# Designing an antibody Fv against a DUF397 protein

The target is a DUF397 domain-containing protein from *Amycolatopsis*, possibly a single domain of it.

Target sequence: MRRTSAPIYSKSGDVIGHLDLTDAHWQGGEDVEDGVEVIEVAFVPHTDGVTYTAVRKTPPDDADDLVITYTPTEWELFAKRASTGYFNPDAVLERRRQRAENDAGPTG

Starting Fv, numbered sequentially along each chain: VH: EVQLVESGGSVVQPGRALRLSCAASGITLEILPDYWVRQAPGKGLEWLGVISYLGWTIYYADSVKGRFTISRDNSKNTLYLQMNSLRIEDTAVYYCAKLLTDEDDDSQYIEVWGQGTTVTVSS VL: QSVLTQPRSVSGSPGQSVTISCTGTSSDVGALNDVSWYQQHPGKAPKFMIYDDSKRASGVPDRFSGSKSGNTASLIISGLQAEDEADYYCSSDVANIIRVFGGGTQLTVL

Modelled complex:
Amino acid sequence: MRRTSAPIYSKSGDVIGHLDLTDAHWQGGEDVEDGVEVIEVAFVPHTDGVTYTAVRKTPPDDADDLVITYTPTEWELFAKRASTGYFNPDAVLERRRQRAENDAGPTG
Amino acid sequence: EVQLVESGGSVVQPGRALRLSCAASGITLEILPDYWVRQAPGKGLEWLGVISYLGWTIYYADSVKGRFTISRDNSKNTLYLQMNSLRIEDTAVYYCAKLLTDEDDDSQYIEVWGQGTTVTVSS
Amino acid sequence: QSVLTQPRSVSGSPGQSVTISCTGTSSDVGALNDVSWYQQHPGKAPKFMIYDDSKRASGVPDRFSGSKSGNTASLIISGLQAEDEADYYCSSDVANIIRVFGGGTQLTVL
Repeated sequence: MRRTSAPIYSKSGDVIGHLDLTDAHWQGGEDVEDGVEVIEVAFVPHTDGVTYTAVRKTPPDDADDLVITYTPTEWELFAKRASTGYFNPDAVLERRRQRAENDAGPTG
Repeated sequence: EVQLVESGGSVVQPGRALRLSCAASGITLEILPDYWVRQAPGKGLEWLGVISYLGWTIYYADSVKGRFTISRDNSKNTLYLQMNSLRIEDTAVYYCAKLLTDEDDDSQYIEVWGQGTTVTVSS
Repeated sequence: QSVLTQPRSVSGSPGQSVTISCTGTSSDVGALNDVSWYQQHPGKAPKFMIYDDSKRASGVPDRFSGSKSGNTASLIISGLQAEDEADYYCSSDVANIIRVFGGGTQLTVL
């Protein structure tokens, strides 16, 4: 049975509410073979007037059925960076190599 | 330095439409939402609505919902407020506000306001 | 949308400290969220002073500080100066999306 609720956090990390997932419309699992693991997202209106992004893995692992909530701004930033390849493994490794070169500092 | 300049304010009759612009200049740390606020003469600040950077999220205050439309053109760094069916109570100074943050540190904010543009609705 | 309650006016003498309060109302979700404070001199746009309850905006003097306890936020101005005479607004926002302002407080420096 999948979760029907997920916490919403303030910037300070306090739980400020619970997102009701009962009628959430999950996207991302369409046209994927049964048993193939995917990330699904839903956009869920909350009683504070904000529509949050809920993210889950499908099918759920044998661990907890985790649902993580993001604000509209957090999700938009992630989606923008994903669309430009920012999170592609090669791009991540190149940024780490460049950081290592800068942190080595000047040598006389 | 980031600067915002609102424009388009004028004196108009009730029922008319008006379009406000908010042009940003200087270095912008794009990503965060922008919003419109108004202040009627002798009154406090009233939030009107917000638009996210990509425009995926747009919200309006109940007082203007259905009459006002927020949009943006990121190629021009410009925010717009289309005001339809204007009423006498829409008379105010209209401000745009832009949220900026460091690309690598989203815990730090800069919030920049323009100097405002005046809309007067009178018959 | 909730209306935030601020005192209409406060006053202090140069060098003293004043506190301006901002109290949220009940709502389905709860109390005050992320609180910001703005200073507005007559005829000028609001100036961003405090955000995320207690963080000072760039260029804001140390004598301005913010705090939040329960459903009440406070702007504390120590070492009052004549130029501090202005209107002060609090705001509460959810996820940098939904925002509501308090009614404003007029600070007079005597």

Every structure and outcome here is a computed prediction, not a measurement.

## Variant 1

Between the starting template and the variant with heavy-chain W56Y and light-chain A95Y, the predicted better binder is the template, by far. Trp56 in CDR-H2 lies against the target's helical Glu76 and Ala79, while Ala95 in CDR-L3 meets target Thr71. The variant has no reliable pose, so we cannot tell which tyrosine is responsible.

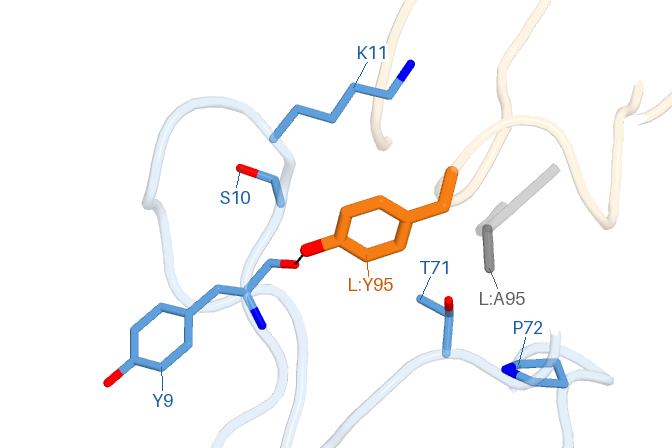
Light-chain A95Y near target Lys11, Thr71 and Pro72, with the old side chain gray, the new one orange and target residues blue. Dashes in these pictures mark polar contacts in a single prediction; the text goes by what most predictions agree on, which may be fewer bonds.

## Variant 2

The light-chain N96G and R99K variant shows essentially unchanged predicted binding. In CDR-L3, Asn96 only grazes target Lys11, and Gly96, Arg99 and Lys99 have no lasting partner. Neither original side chain seems to contribute much.

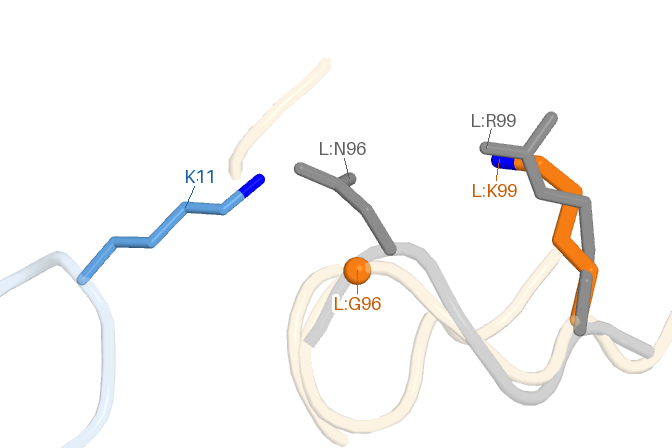
Light-chain N96G and R99K, with target Lys11.

## Variant 3

With heavy-chain D106V and light-chain N33R, predicted affinity climbs. Asn33 in CDR-L1 hardly reaches target Ile16, whereas the longer arginine rests against it and forms a salt bridge with target Asp48. Position 106 in CDR-H3 stays clear of the target, so Arg33 is the likelier cause, though it is not tested alone. Both edits enter the template.

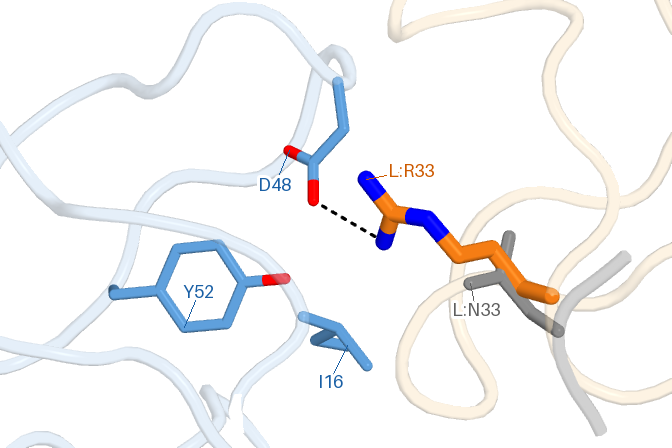
Light-chain N33R, with target Ile16, Asp48 and Tyr52.

## Variant 4

For light-chain R33N and A95D, predicted binding is sharply down. No dependable pose emerges. The reversion removes the arginine that pairs with target Asp48, but the starting design docks with Asn33, so I also suspect Asp95. It puts a charge where alanine nestles against target Val50 and Thr71.

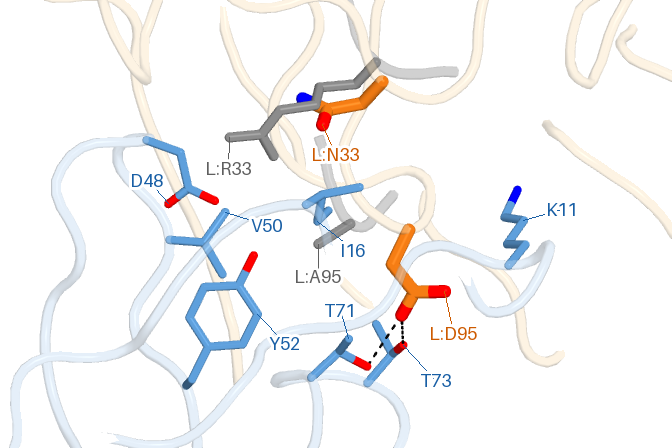
Light-chain A95D and R33N, with target Ile16, Asp48, Val50 and Thr71.

## Variant 5

Of the template and the light-chain V94F and I98F variant, the template is the better predicted binder. Phe98 keeps isoleucine's contacts with target Gly49 and Val50. Phe94 retains target Asp48 but loses Val50, as does neighboring Ile97. The rings may fit this patch less snugly than branched aliphatic side chains.

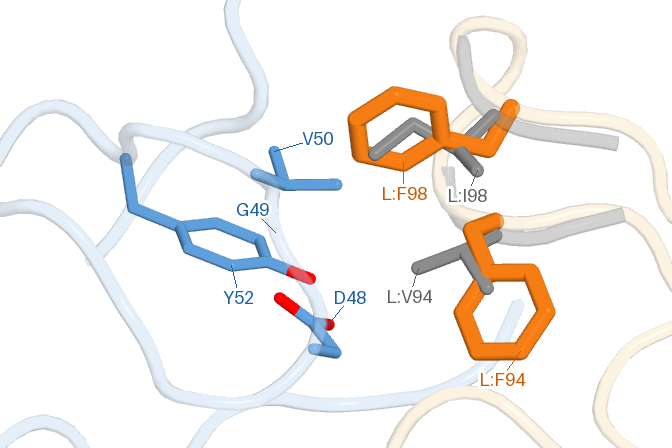
Light-chain I98F and V94F, with target Asp48, Gly49 and Val50.

## Variant 6

The heavy-chain Y53F and light-chain I97G variant shows much poorer predicted binding. Tyr53 in CDR-H2 makes a backbone hydrogen bond to target Glu76, which Phe53 merely brushes. Gly97 gives up isoleucine's packing on target Val50 and Pro72. Losing that hydrophobic cover is plausibly costly, and a new hydrogen bond from light-chain Asn96 to target Thr71 does not compensate.

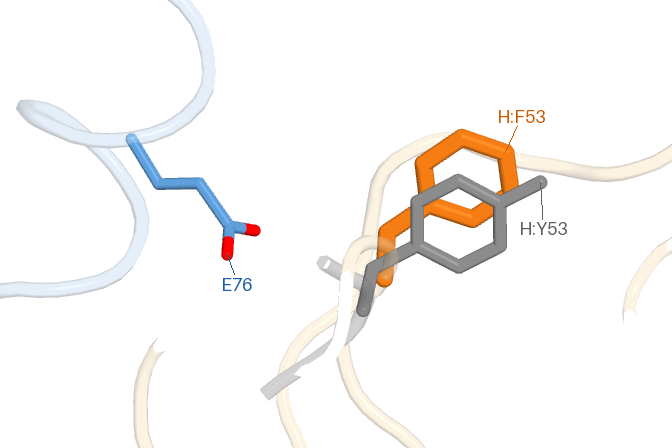
Heavy-chain Y53F, with target Glu76.

## Variant 7

With heavy-chain Y109W and light-chain V29R, predicted affinity is preserved. Trp109 in CDR-H3 leans on target Lys11, which tyrosine only skims. Arg29 in CDR-L1 sits against target Asp48 as valine does, without forming a salt bridge. A nearby opposite charge is apparently not enough.

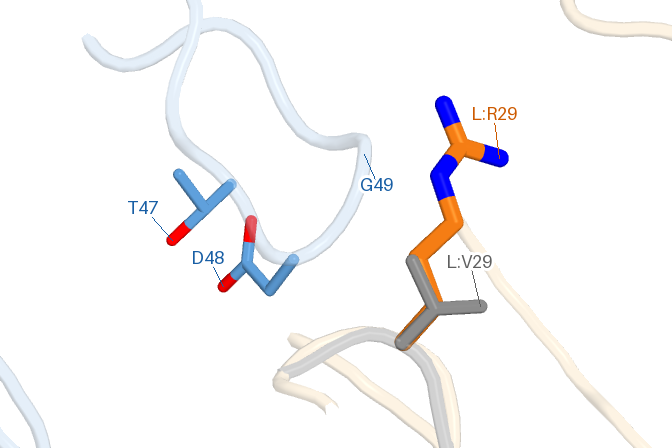
Light-chain V29R, with target Thr47, Asp48 and Gly49.

## Variant 8

For heavy-chain L54F and G55I, predicted binding is flat. Like leucine, Phe54 covers target Glu76 and Lys80 and makes a backbone hydrogen bond to Glu76. That glutamate gains hydrogen bonds from heavy-chain Ile55 and Thr57 but loses the one from Tyr53, so CDR-H2 seems mostly to rearrange its grip.

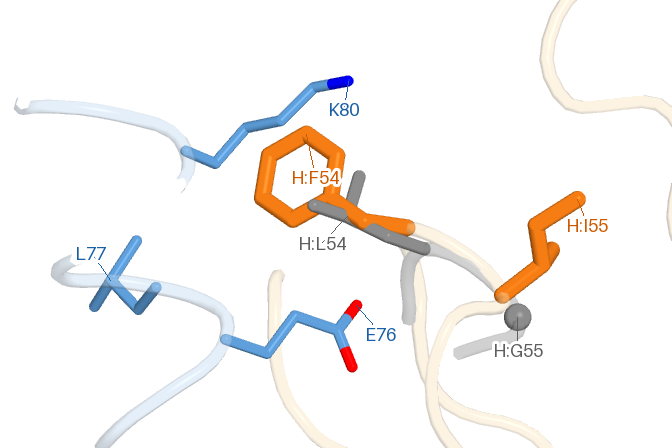
Heavy-chain L54F and G55I, with target Glu76, Leu77 and Lys80.

## Variant 9

Of the template and the light-chain D28E and A95V variant, neither is predicted to bind better. Glu28 in CDR-L1 still touches target Thr47 but loses aspartate's hydrogen bond to it and its contact with target Asp48. Val95 adds target Tyr52 to Val50 and Thr71. These changes may cancel, or both may be minor.

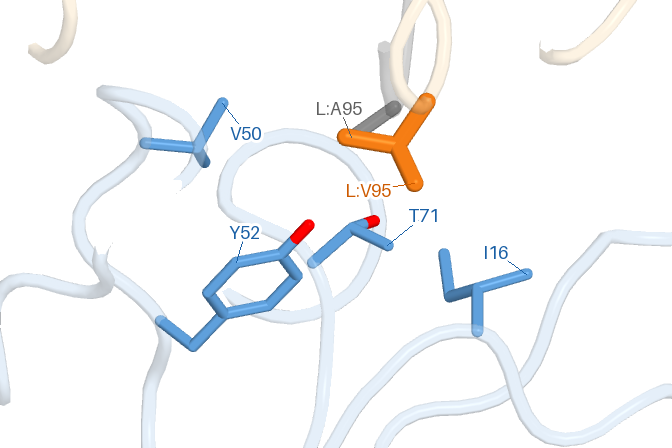
Light-chain A95V, with target Val50, Tyr52 and Thr71.

## Variant 10

The heavy-chain P33L and light-chain A95F variant shows about the same predicted binding. Leu33 in CDR-H1 sits more fully on target Thr73. Phe95 leaves target Val50, keeps Thr71 and reaches Ile8, Lys11, Ile16 and Tyr52, so a ring can fit here. Meanwhile, heavy-chain Ile31 and Leu54 lose target Leu77 and Lys80, respectively, perhaps offsetting the gains.

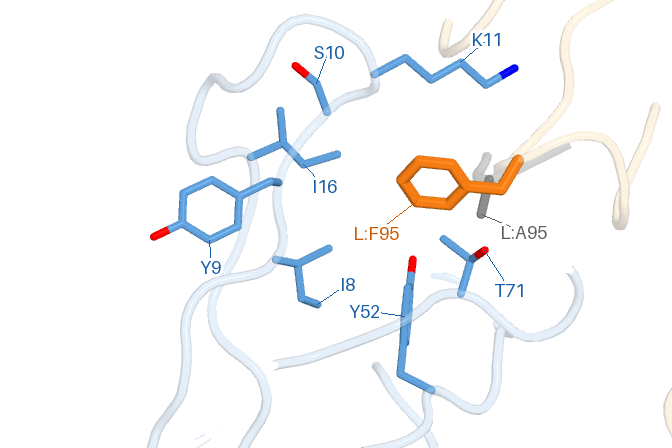
Light-chain A95F, with target Ile8, Lys11, Ile16, Tyr52 and Thr71.

## Variant 11

With heavy-chain E30F and light-chain N96V, predicted affinity slips. Position 30 in CDR-H1 has no stable target partner either way, and Val96 only skims target Lys11 and Thr73, much as asparagine skims Lys11. The contacts do not explain the decline.

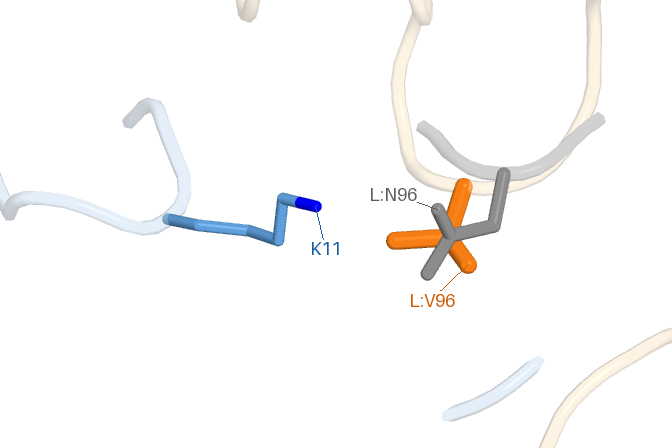
Light-chain N96V, with target Lys11.

## Variant 12

For heavy-chain I31M and S52K, predicted binding is steeply down. In the template, Ile31 rests on target Leu77 and Ser52 hydrogen-bonds to target Glu76; the variant finds no trustworthy pose. Lysine complements glutamate in charge but may be too long for serine's place. Methionine could also contribute to the loss.

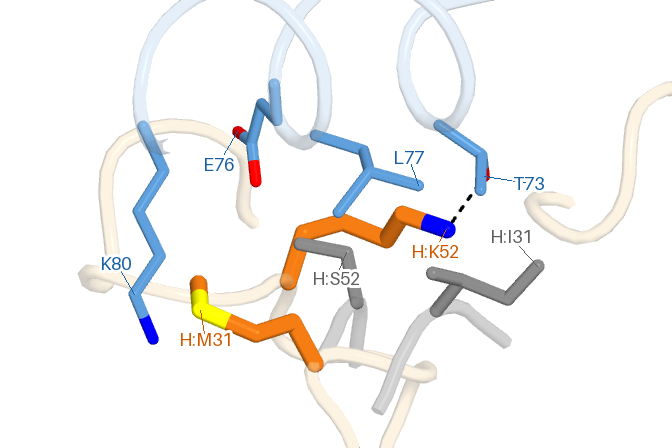
Heavy-chain S52K and I31M, with target Glu76, Leu77 and Lys80.

## Variant 13

Between the template and the heavy-chain L29S and light-chain N96H variant, the prediction favors neither. Position 29 in CDR-H1 stays off the target. His96 turns a glancing contact with target Lys11 into a hydrogen bond, while light-chain Ile98 loses target Gly49, leaving no evident net benefit.

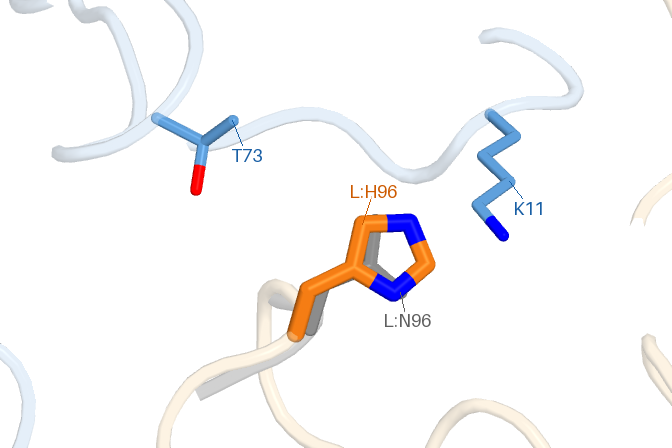
Light-chain N96H, with target Lys11 and Thr73.

## Variant 14

The light-chain G30R and N96G variant shows better predicted binding. Arg30 brings a positive charge to the edge of target Asp48, which glycine does not reach, and Gly96 grazes target Thr73 rather than Lys11. Light-chain Arg33 gains a hydrogen bond to target Tyr52 and Ala95 settles against that ring, although Asp28 lets go of target Thr47. N96G appeared in the neutral variant 2, so I lean toward Arg30 or the combination as the cause. Both edits join the template.

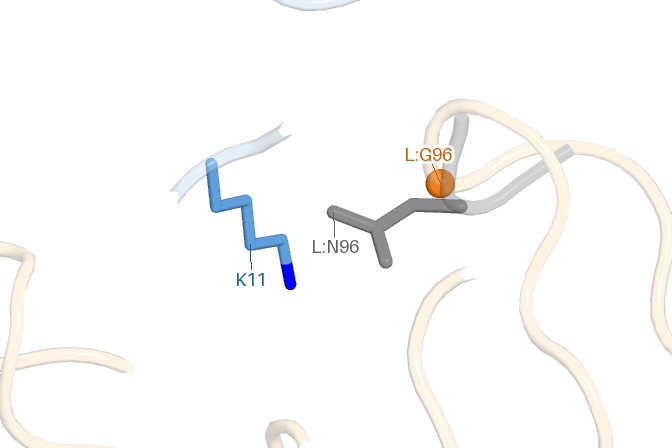
Light-chain N96G, with target Lys11.

## Variant 15

With heavy-chain Y109W and light-chain D34Y, predicted affinity drops. Tyr109 now packs against and hydrogen-bonds to target Lys11, whereas Trp109 scarcely meets it. Tyr34 in CDR-L1 keeps contact with Lys11 and bonds to its backbone, but removes a nearby negative charge. Light-chain Arg33 also loses target Ile16 and Tyr52. Y109W was tolerated in variant 7, which suggests Tyr34, or the two rings together, disturbs this region.

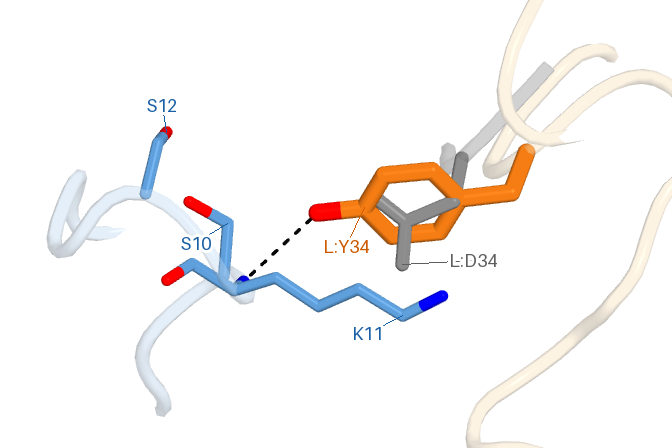
Light-chain D34Y, with target Ser10, Lys11 and Ser12.

## Variant 16

For heavy-chain T57S and Y109E, predicted binding is up. Glu109 replaces tyrosine's packing and hydrogen bond with a salt bridge to target Lys11. Ser57 in CDR-H2 only brushes target Pro72 and Glu76, where threonine sits firmly on Pro72. The charge pair is the more persuasive explanation, though the edits are not separated. Both are carried into the template.

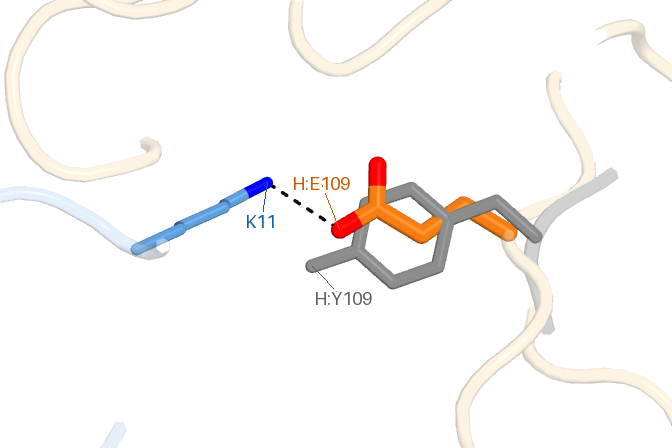
Heavy-chain Y109E, with target Lys11.

## Variant 17

Of the template and the heavy-chain Y59K and light-chain R33L variant, the template is by far the better predicted binder. Tyr59 in CDR-H2 covers target Val50 and hydrogen-bonds to the backbone of target Thr51, while Arg33 links target Ile16, Asp48 and Tyr52. Lysine lacks the ring and leucine cannot make arginine's polar bonds. With no credible pose, their shares of the loss remain unknown.

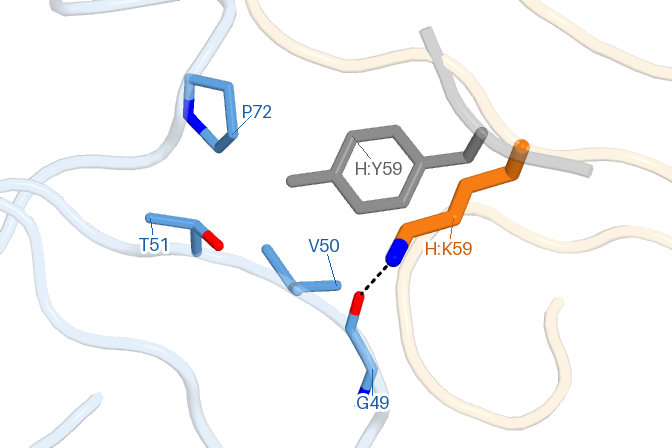
Heavy-chain Y59K, with target Gly49, Val50, Thr51 and Pro72.

## The final design

Variant 16 is the best overall, carrying heavy-chain T57S, D106V and Y109E and light-chain G30R, N33R and N96G. It is predicted to bind far better than the start, with moderate confidence in the modelled interface.

Final Fv: VH: EVQLVESGGSVVQPGRALRLSCAASGITLEILPDYWVRQAPGKGLEWLGVISYLGWSIYYADSVKGRFTISRDNSKNTLYLQMNSLRIEDTAVYYCAKLLTDEDDVSQEIEVWGQGTTVTVSS VL: QSVLTQPRSVSGSPGQSVTISCTGTSSDVRALRDVSWYQQHPGKAPKFMIYDDSKRASGVPDRFSGSKSGNTASLIISGLQAEDEADYYCSSDVAGIIRVFGGGTQLTVL

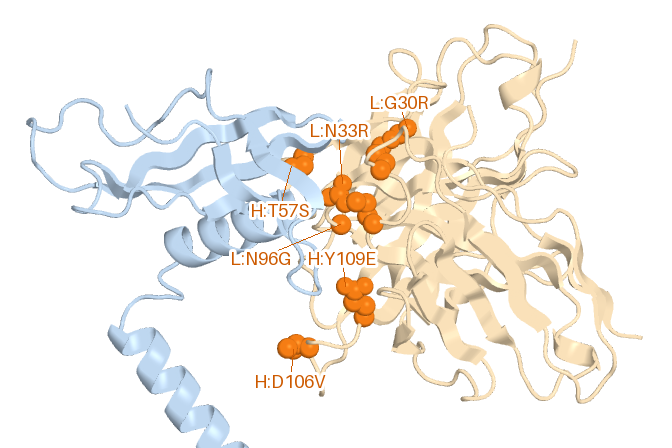
The whole final complex, with the target pale blue, the binder pale orange and side chains that differ from the start as orange spheres.

## What this target wants

The predictions favor complementary charges at two target loops. Asp48 suits arginine at light-chain 33, which also reaches target Ile16 and Tyr52, with Arg30 alongside. Target Lys11 suits acidic company: heavy-chain Glu109 and light-chain Asp52 form salt bridges, and light-chain Asp34 lies against it.

Around target Val50, Thr71 and Pro72, they favor aliphatic side chains at light-chain 94, 97 and 98, a nonpolar residue at 95, and tyrosine at heavy-chain 59. On the target helix, they favor keeping heavy-chain Ser52 and the CDR-H2 backbone bonded to Glu76, with heavy-chain Ile31, Trp56 and leucine or phenylalanine at 54 covering the surrounding surface.

The predictions discourage charges at light-chain 95 or heavy-chain 52 and 59, glycine at light-chain 97, paired rings at light-chain 94 and 98, and losing light-chain Arg33 or Asp34. Each warning comes from paired edits, so the blame on any single position is an inference.